# Substitutions in a minibinder against a Niallia DNA-binding protein

The target was a DNA-binding protein from Niallia, or possibly one domain of it.

Target sequence: MISISNEKELRSYIQDQLLFTSEAAELLECSRQAISLAVKNGTLEPVKDTGKERLFLRSDINAYKERRSRK

Starting binder sequence: MLSIDELKNLAIKIGIERFKSGEDLLIALYIVGRIISPGDLKSKRKKFKKMEKKAKKIKDEEEFEKLAEEFFNQ

Structure prediction before any mutation:
């Protein structure tokens, strides 16, 4: 269970959970184009996708990395 | 250690201050919801997707609070 003791910790936690496509690409060690393909295929789902802004949850990226390990 | 109610109230405050949109508030609520109840990920994701259209239309702080109540109520 995650422990959050105050507003500053929660704010930092929320910020840390949100990744831009470039940050997701760094974590996955792949191209932004590979991420776009994964989104189109439904194997990776952004938490926000407005056409101009795409955000991912860190936990979703980590789970995707684990699933892709058999490559 | 923050209580569940304190976490919910802070999620609303942070979402309004940082993002100023119903969609961004819903994202903050979803992140906090995963802290409160980490075992219900699929149901929380379905609820997030269900509420997403409504959240995109919200521009008023009174409606933000109602969105949060709907998301966390259950």
């Amino acid at each position: 269970m995650i422990s959050i003791s105050n507003e500053k910790e929660l704010r930092s936690y929320i910020q840390d959970q949100l990744l831009f496509t470039s940050e997701a690409a760094e974590l996955l060690e792949c191209s932004r184009q590979a991420i776009s393909l994964a989104v189109k295929n439904g194997t990776l789902e952004p938490v926000k996708d407005t056409g101009k802004e795409r955000l991912f949850l860190r936990s979703d990226i980590n789970a995707y990395k684990e699933r892709r390990s058999r490559k | 250690m923050l209580s569940i109610d304190e976490l919910k109230n802070l999620a609303i405050k942070i979402g309004i201050e940082r993002f100023k949109s119903g969609e961004d508030l819903l994202i903050a609520l979803y992140i906090v919801g995963r802290i409160i109840s980490p075992g219900d990920l699929k149901s929380k994701r379905k609820k997030f997707k269900k509420m997403e259209k409504k959240a995109k239309k919200i521009k008023d702080e009174e409606e933000f609070e109602k969105l949060a109540e709907e998301f966390f109520n259950q």

All structures and binding effects reported here were computed, and none were measured.

## M1→F, I14→V and E52→D

The binder's M1 lay against target S3, its I14 in helix 1 against target L10, R11 and I14, and its E52 grazed target V47. With these substitutions, predicted binding was far weaker than for the starting design, which remained the incumbent. No reliable complex emerged. Shortening binder I14 may have left a hydrophobic patch underfilled, although its effect was not isolated.

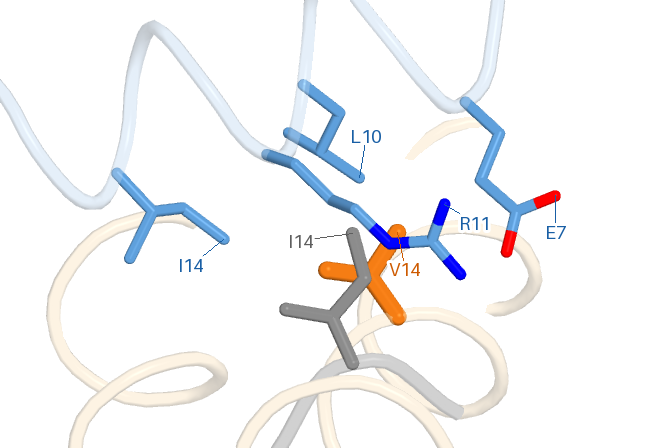
I14→V beside target E7, L10, R11 and I14, with the old side chain gray, the new one orange and target residues blue. Throughout, dashed lines are the polar contacts of just the one model drawn; a bond that most other predictions lack is treated as absent in the text.

## R34→H and I35→Y

In binder helix 2, R34 hydrogen-bonded to target S59, and I35 rested on target Y13. The pair proved neutral for predicted binding and was not retained. H34 made no persistent contact, whereas Y35 met target I4 and Y13 and hydrogen-bonded to the backbone of target I2 and I4. Binder V32 also reached target I14. The gains and losses may have cancelled.

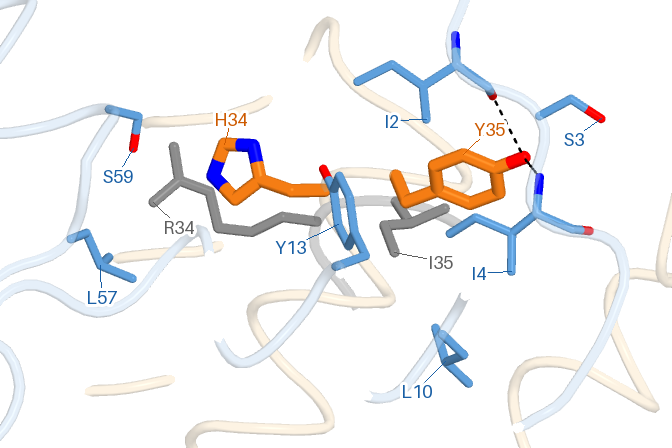
I35→Y and R34→H near target I2, I4, Y13 and S59.

## D5→E, A28→T and L41→K

Binder D5 and L41 had no lasting target contact, and A28 in helix 2 only brushed target I14. In terms of predicted binding, this design was an improvement, and it became the incumbent. The new residues made no additional contacts, and binder I27 lost target L18, so the contacts did not explain the gain.

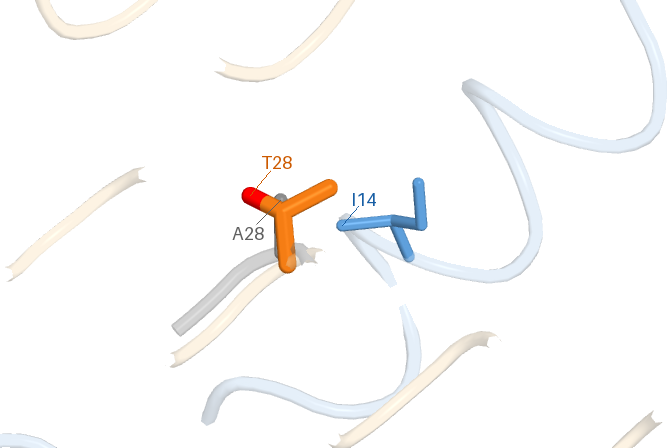
A28→T beside target I14.

## I14→A and D24→E

Binder I14 contacted target L10, R11 and I14, while the loop residue D24 formed a salt bridge with target K48. For this pair, predicted binding was far lower, and the incumbent stood. The complex could not be modelled with confidence. Alanine removes most of a hydrophobic side chain, and glutamate moves a charge outward; either could have mattered.

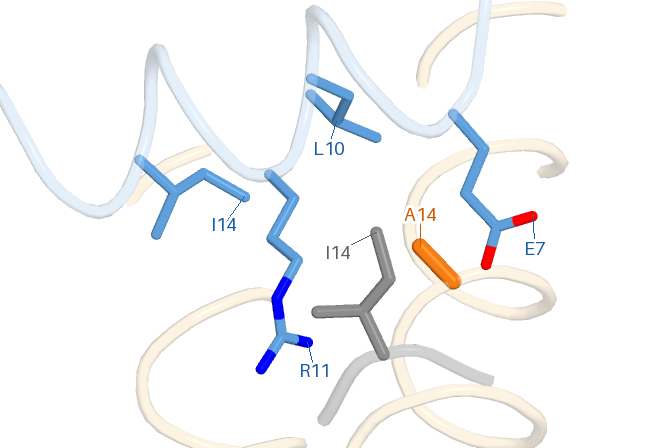
I14→A among target E7, L10, R11 and I14.

## E17→D and D24→A

E17 in binder helix 1 paired with target R11 while lying near the like-charged target E7, and binder D24 paired with target K48. With both replaced, computed binding was weaker than for the incumbent, which was kept. D17 preserved both relationships, but A24 lost contact, and binder R18 came near the like-charged target R11. The missing salt bridge to target K48 was a plausible cause.

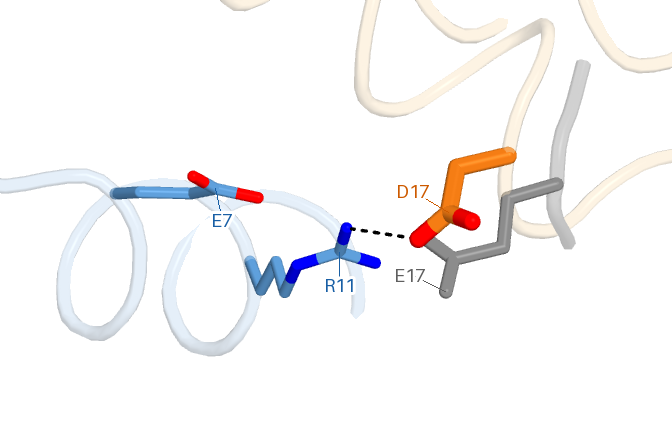
E17→D beside target E7 and R11.

## L2→W, I14→L and E17→Y

Binder L2 shared a backbone hydrogen bond with target I4 and lay along target I4, S5 and N6. Binder I14 met target L10, R11 and I14, and binder E17 paired with target R11. The set amounted to a large downgrade in predicted binding and was discarded. No dependable pose was found. Two bulky rings, a reshaped aliphatic side chain and a lost charge were all possible causes.

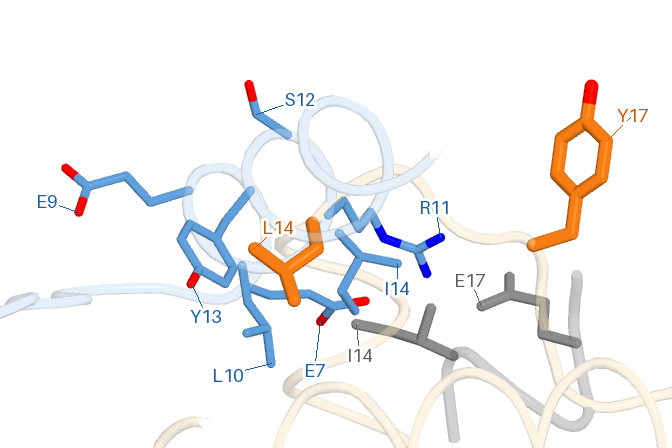
I14→L and E17→Y, laid onto the earlier design's pose, near target E7, L10, R11 and I14.

## L2→V, L7→H and R18→K

Binder L2 ran along target I4 to N6. In binder helix 1, L7 packed against target I4 and L10, and R18 skimmed target R11, I14 and Q15. In predicted binding, this design was a long step backward, leaving the incumbent unchanged. Its placement on the target was uncertain. A shorter valine and a polar histidine may have covered the hydrophobic surface around target I4 poorly.

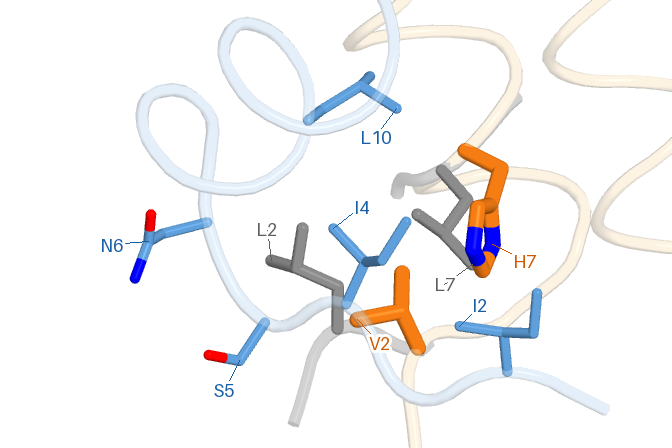
L2→V and L7→H near target I4, S5, N6 and L10.

## L7→M, E23→Q and D24→I

Binder L7 touched target I4 and L10, while the binder's acidic loop engaged target K48, E23 by packing and D24 by a salt bridge. For these substitutions, modelled binding was lower, and none was kept. M7 retained only target I4, Q23 lost contact, and I24 merely grazed target K48. Binder I14 also lost target L10 and I14. Looser packing and the neutralized loop may both have contributed.

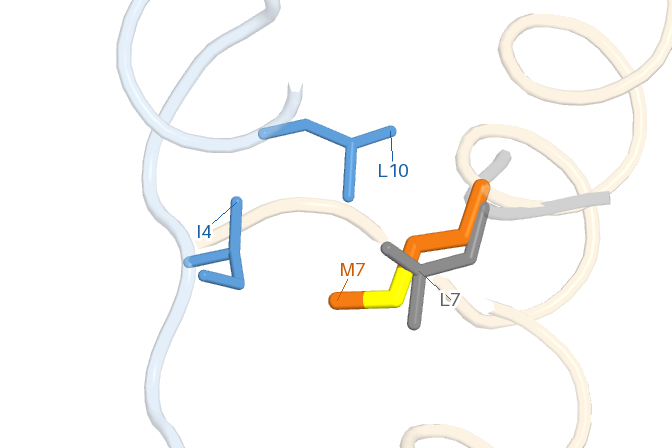
L7→M beside target I4 and L10.

## I31→V, I35→L and K42→F

In binder helix 2, I31 contacted target Y13, I14, Q17, L18 and L57, and I35 contacted target Y13; binder K42 had no stable partner. With these substitutions, predicted binding was stronger, and the design became the incumbent. V31 gave up only target L57, L35 added target I2, and F42 stayed out of contact. Binder I27, V32 and R34 gained target L18, I14 and L57, respectively, although binder M1 and I27 lost packing on target S3 and V47. Helix 2 may have settled more snugly, but no single substitution could be credited.

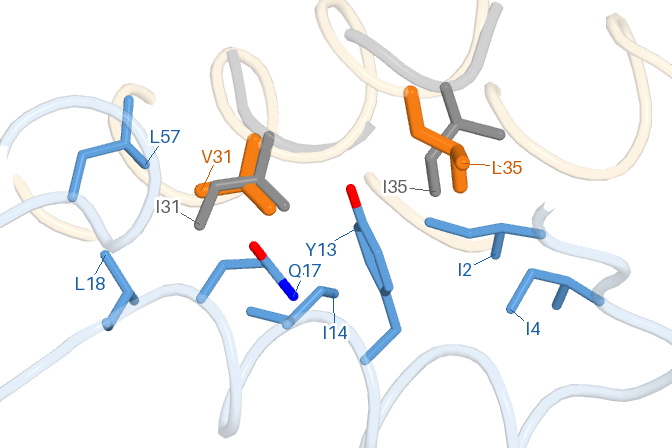
I31→V and I35→L among target I2, Y13, I14, Q17, L18 and L57.

## L7→R, E23→H and K49→Q

Binder L7 rested on target I4 and L10, binder E23 on target K48, and K49 in binder helix 3 formed a salt bridge with target E45. Together the substitutions were a severe downgrade to predicted binding, and the incumbent remained. No credible complex resulted. Placing a charge in a hydrophobic site while removing complementary charges elsewhere was a likely explanation.

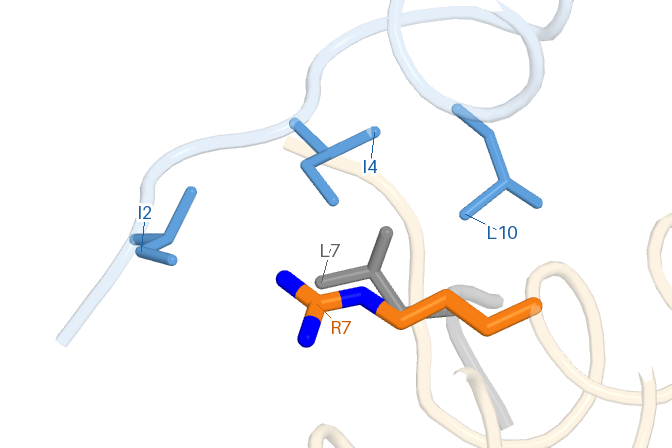
L7→R near target I2, I4 and L10.

## M1→Q, Y30→V and V31→W

Binder M1 lightly touched target S3 to S5. In binder helix 2, Y30 lay on target V47 and L57, and V31 on target Y13, I14, Q17 and L18. In terms of computed binding, this design fell far behind the incumbent and was dropped. It yielded no trustworthy pose. Tryptophan was probably too large for a site that accommodated valine and isoleucine, and losing the tyrosine ring may have added to the cost.

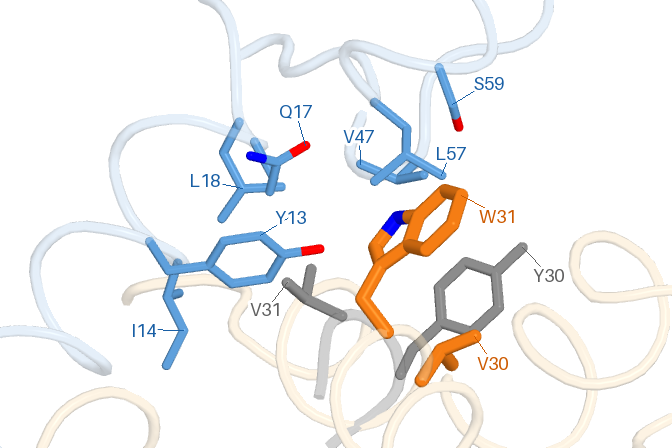
V31→W and Y30→V, laid onto the earlier design's pose, near target Y13, I14, Q17, L18, V47 and L57.

## L7→H, L35→M and F48→M

Binder L7 contacted target I4 and L10, binder L35 target I2 and Y13, and F48 in binder helix 3 target V47. For this combination, predicted binding was much lower, so the incumbent was kept. M35 added target I4 and M48 held target V47, but H7 lost target L10. That loss, also seen with methionine, suggested that leucine fitted position 7 particularly well.

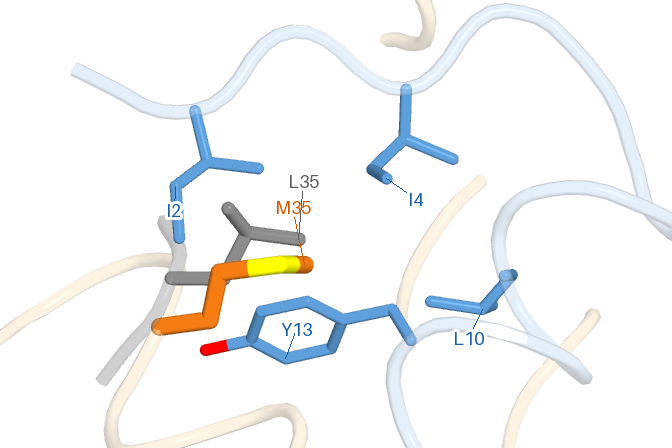
L35→M among target I2, I4, L10 and Y13.

## R18→W, E23→V and F48→Y

Binder R18 just reached target Q15, while binder E23 and F48 lay against target K48 and V47, respectively. With these three replaced, expected binding was far weaker, and the design was set aside. W18 spread over target R11, I14 and Q15, and binder R34 paired with target D60, but V23 lost contact and Y48 only skimmed target V47 and K48. The added contacts apparently did not offset the loosening around those two target residues.

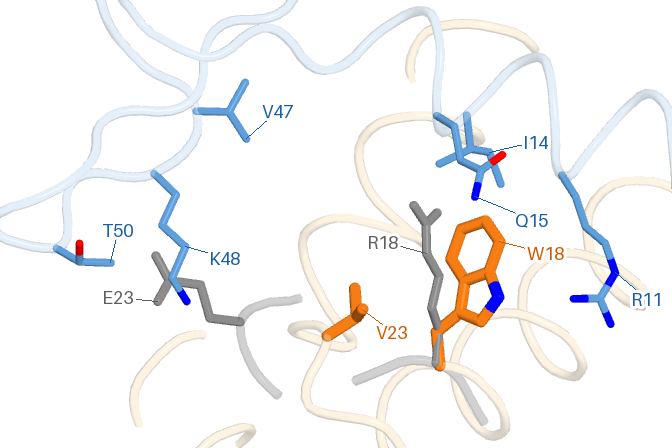
R18→W and E23→V near target R11, I14, Q15, V47 and K48.

## L7→M and L35→E

Binder L7 covered target I4 and L10, and binder L35 covered target I2 and Y13. The pair was a major downgrade to modelled binding and was not carried forward. M7 barely reached its partners. E35 hydrogen-bonded to target Y13 but lost target I2, and binder R34 exchanged target S59 for D60. One hydrogen bond was probably poor compensation for weaker packing and a carboxylate in hydrophobic surroundings.

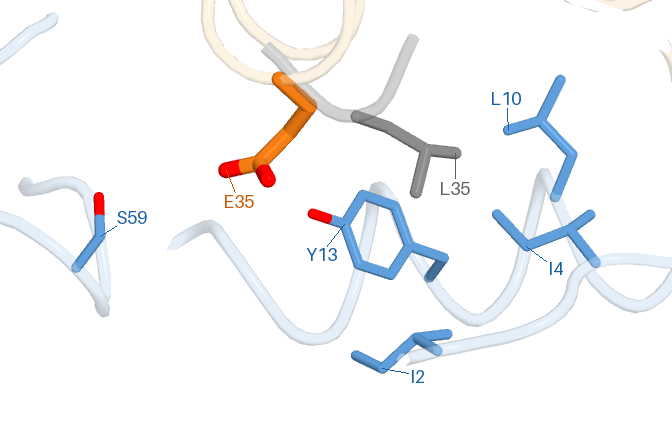
L35→E near target I2, I4, L10 and Y13.

## I14→L, E23→D and V32→I

Binder I14 met target L10, R11 and I14, binder E23 met target K48, and V32 in binder helix 2 met target L10 and I14. In predicted binding, these conservative substitutions were a large step backward, and the incumbent stood. L14 traded target I14 for E7, D23 scarcely reached target K48, and I32 kept the same partners. Together with the valine and alanine designs, this suggested that isoleucine's particular shape mattered at position 14, although it was never changed alone.

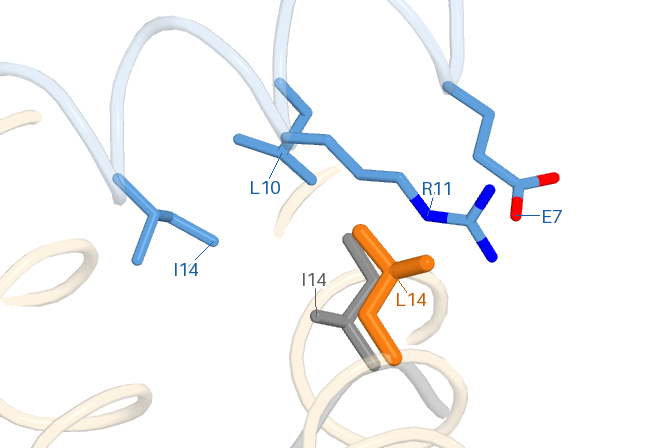
I14→L among target E7, L10, R11 and I14.

## R18→L, E23→Q and R45→S

Binder R18 grazed target Q15, binder E23 leaned on target K48, and R45 in binder helix 3 formed a salt bridge with target D60. For this design, computed binding was far lower, and the incumbent was retained. No convincing pose was obtained. Serine could not replace arginine's reach or charge near the acidic target E45 and D60, which may partly explain the result.

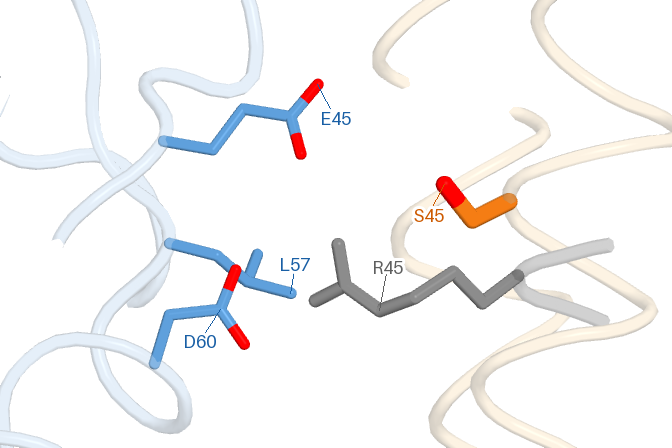
R45→S near target E45, L57 and D60.

## G15→S and D40→M

Neither G15, in binder helix 1, nor D40, in a binder loop, touched the target consistently. With both replaced, predicted binding was weaker, and the incumbent stayed. The new residues also made no steady contact. Binder R34 gained target D60, but binder I14, E23 and K49 lost target I14, K48 and E45, respectively, suggesting an indirect shift in the fit.

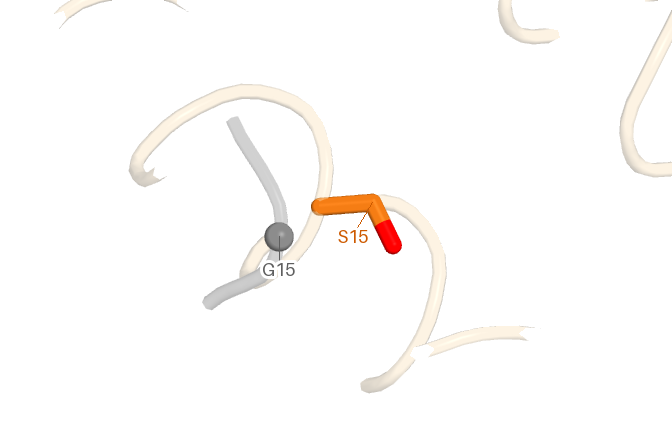
G15→S, with no target residue close enough to be drawn.

## L25→P and K44→I

Binder L25, at the start of helix 2, and K44, in helix 3, had no persistent target contacts. The pair proved an upgrade to predicted binding and gave the new incumbent. Neither new residue engaged the target. Binder M1, I27 and R34 gained target S3, V47 and D60, respectively, while binder I14 lost target I14, and binder E23 and I27 lost target K48. Proline can stabilize the start of a helix, but several of these shifts also occurred in weaker designs, so the contacts left the gain unexplained.

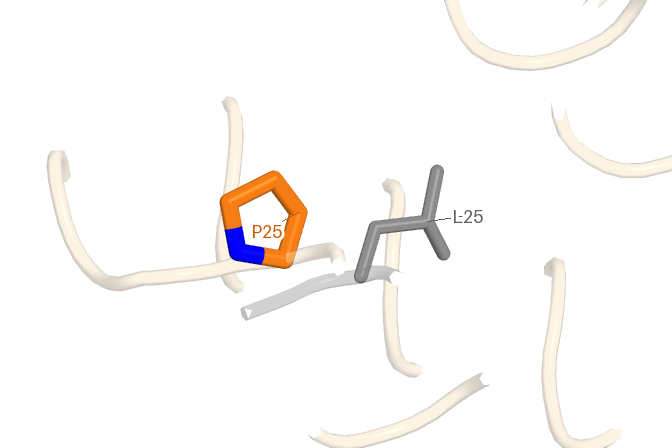
L25→P, with no target residue near enough to be shown.

## The final design and the target's preferences

This last incumbent was the best design overall, with a confidently modelled interface and far stronger predicted binding than the start. It carried D5→E, L25→P, A28→T, I31→V, I35→L, L41→K, K42→F and K44→I.

Final binder sequence: MLSIEELKNLAIKIGIERFKSGEDPLITLYVVGRLISPGDKFSIRKKFKKMEKKAKKIKDEEEFEKLAEEFFNQ

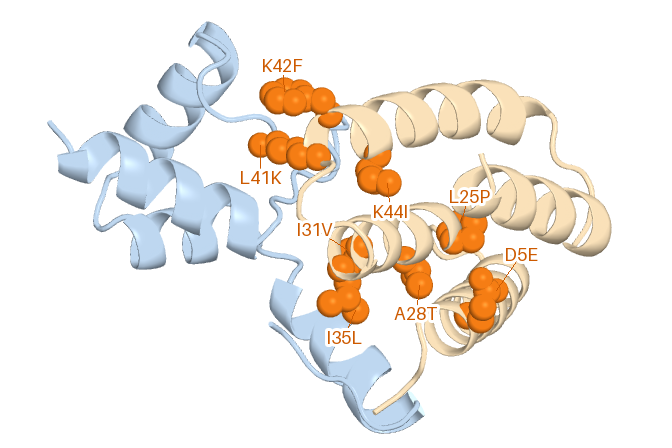
The final complex, with the target pale blue, the binder pale orange and side chains that differ from the start as orange spheres.

Because substitutions always came in groups, preferences at single positions remained inferences. The predictions favored closely fitted aliphatic side chains over target I2, I4, L10, Y13, I14 and L18: leucine at binder positions 2, 7, 10 and 35, isoleucine at 27, and valine at 31 and 32. They also favored keeping binder I14, against target R11, and binder Y30, over target V47. Binder E23 and F48 ended without steady contacts, yet every design replacing either was predicted to bind less well.

Around this core, the predictions favored complementary charges. Binder K13 paired with target E7, and the acidic binder E17 and D24 with target R11 and K48. Binder R34 and K41 paired with target D60, and binder R45 and K49 with target E45. The changes to avoid, on the computed evidence, were replacing binder L7 or I14 even conservatively, placing a large ring at position 31 or a charge at 35, and removing the charges at 24, 45 or 49.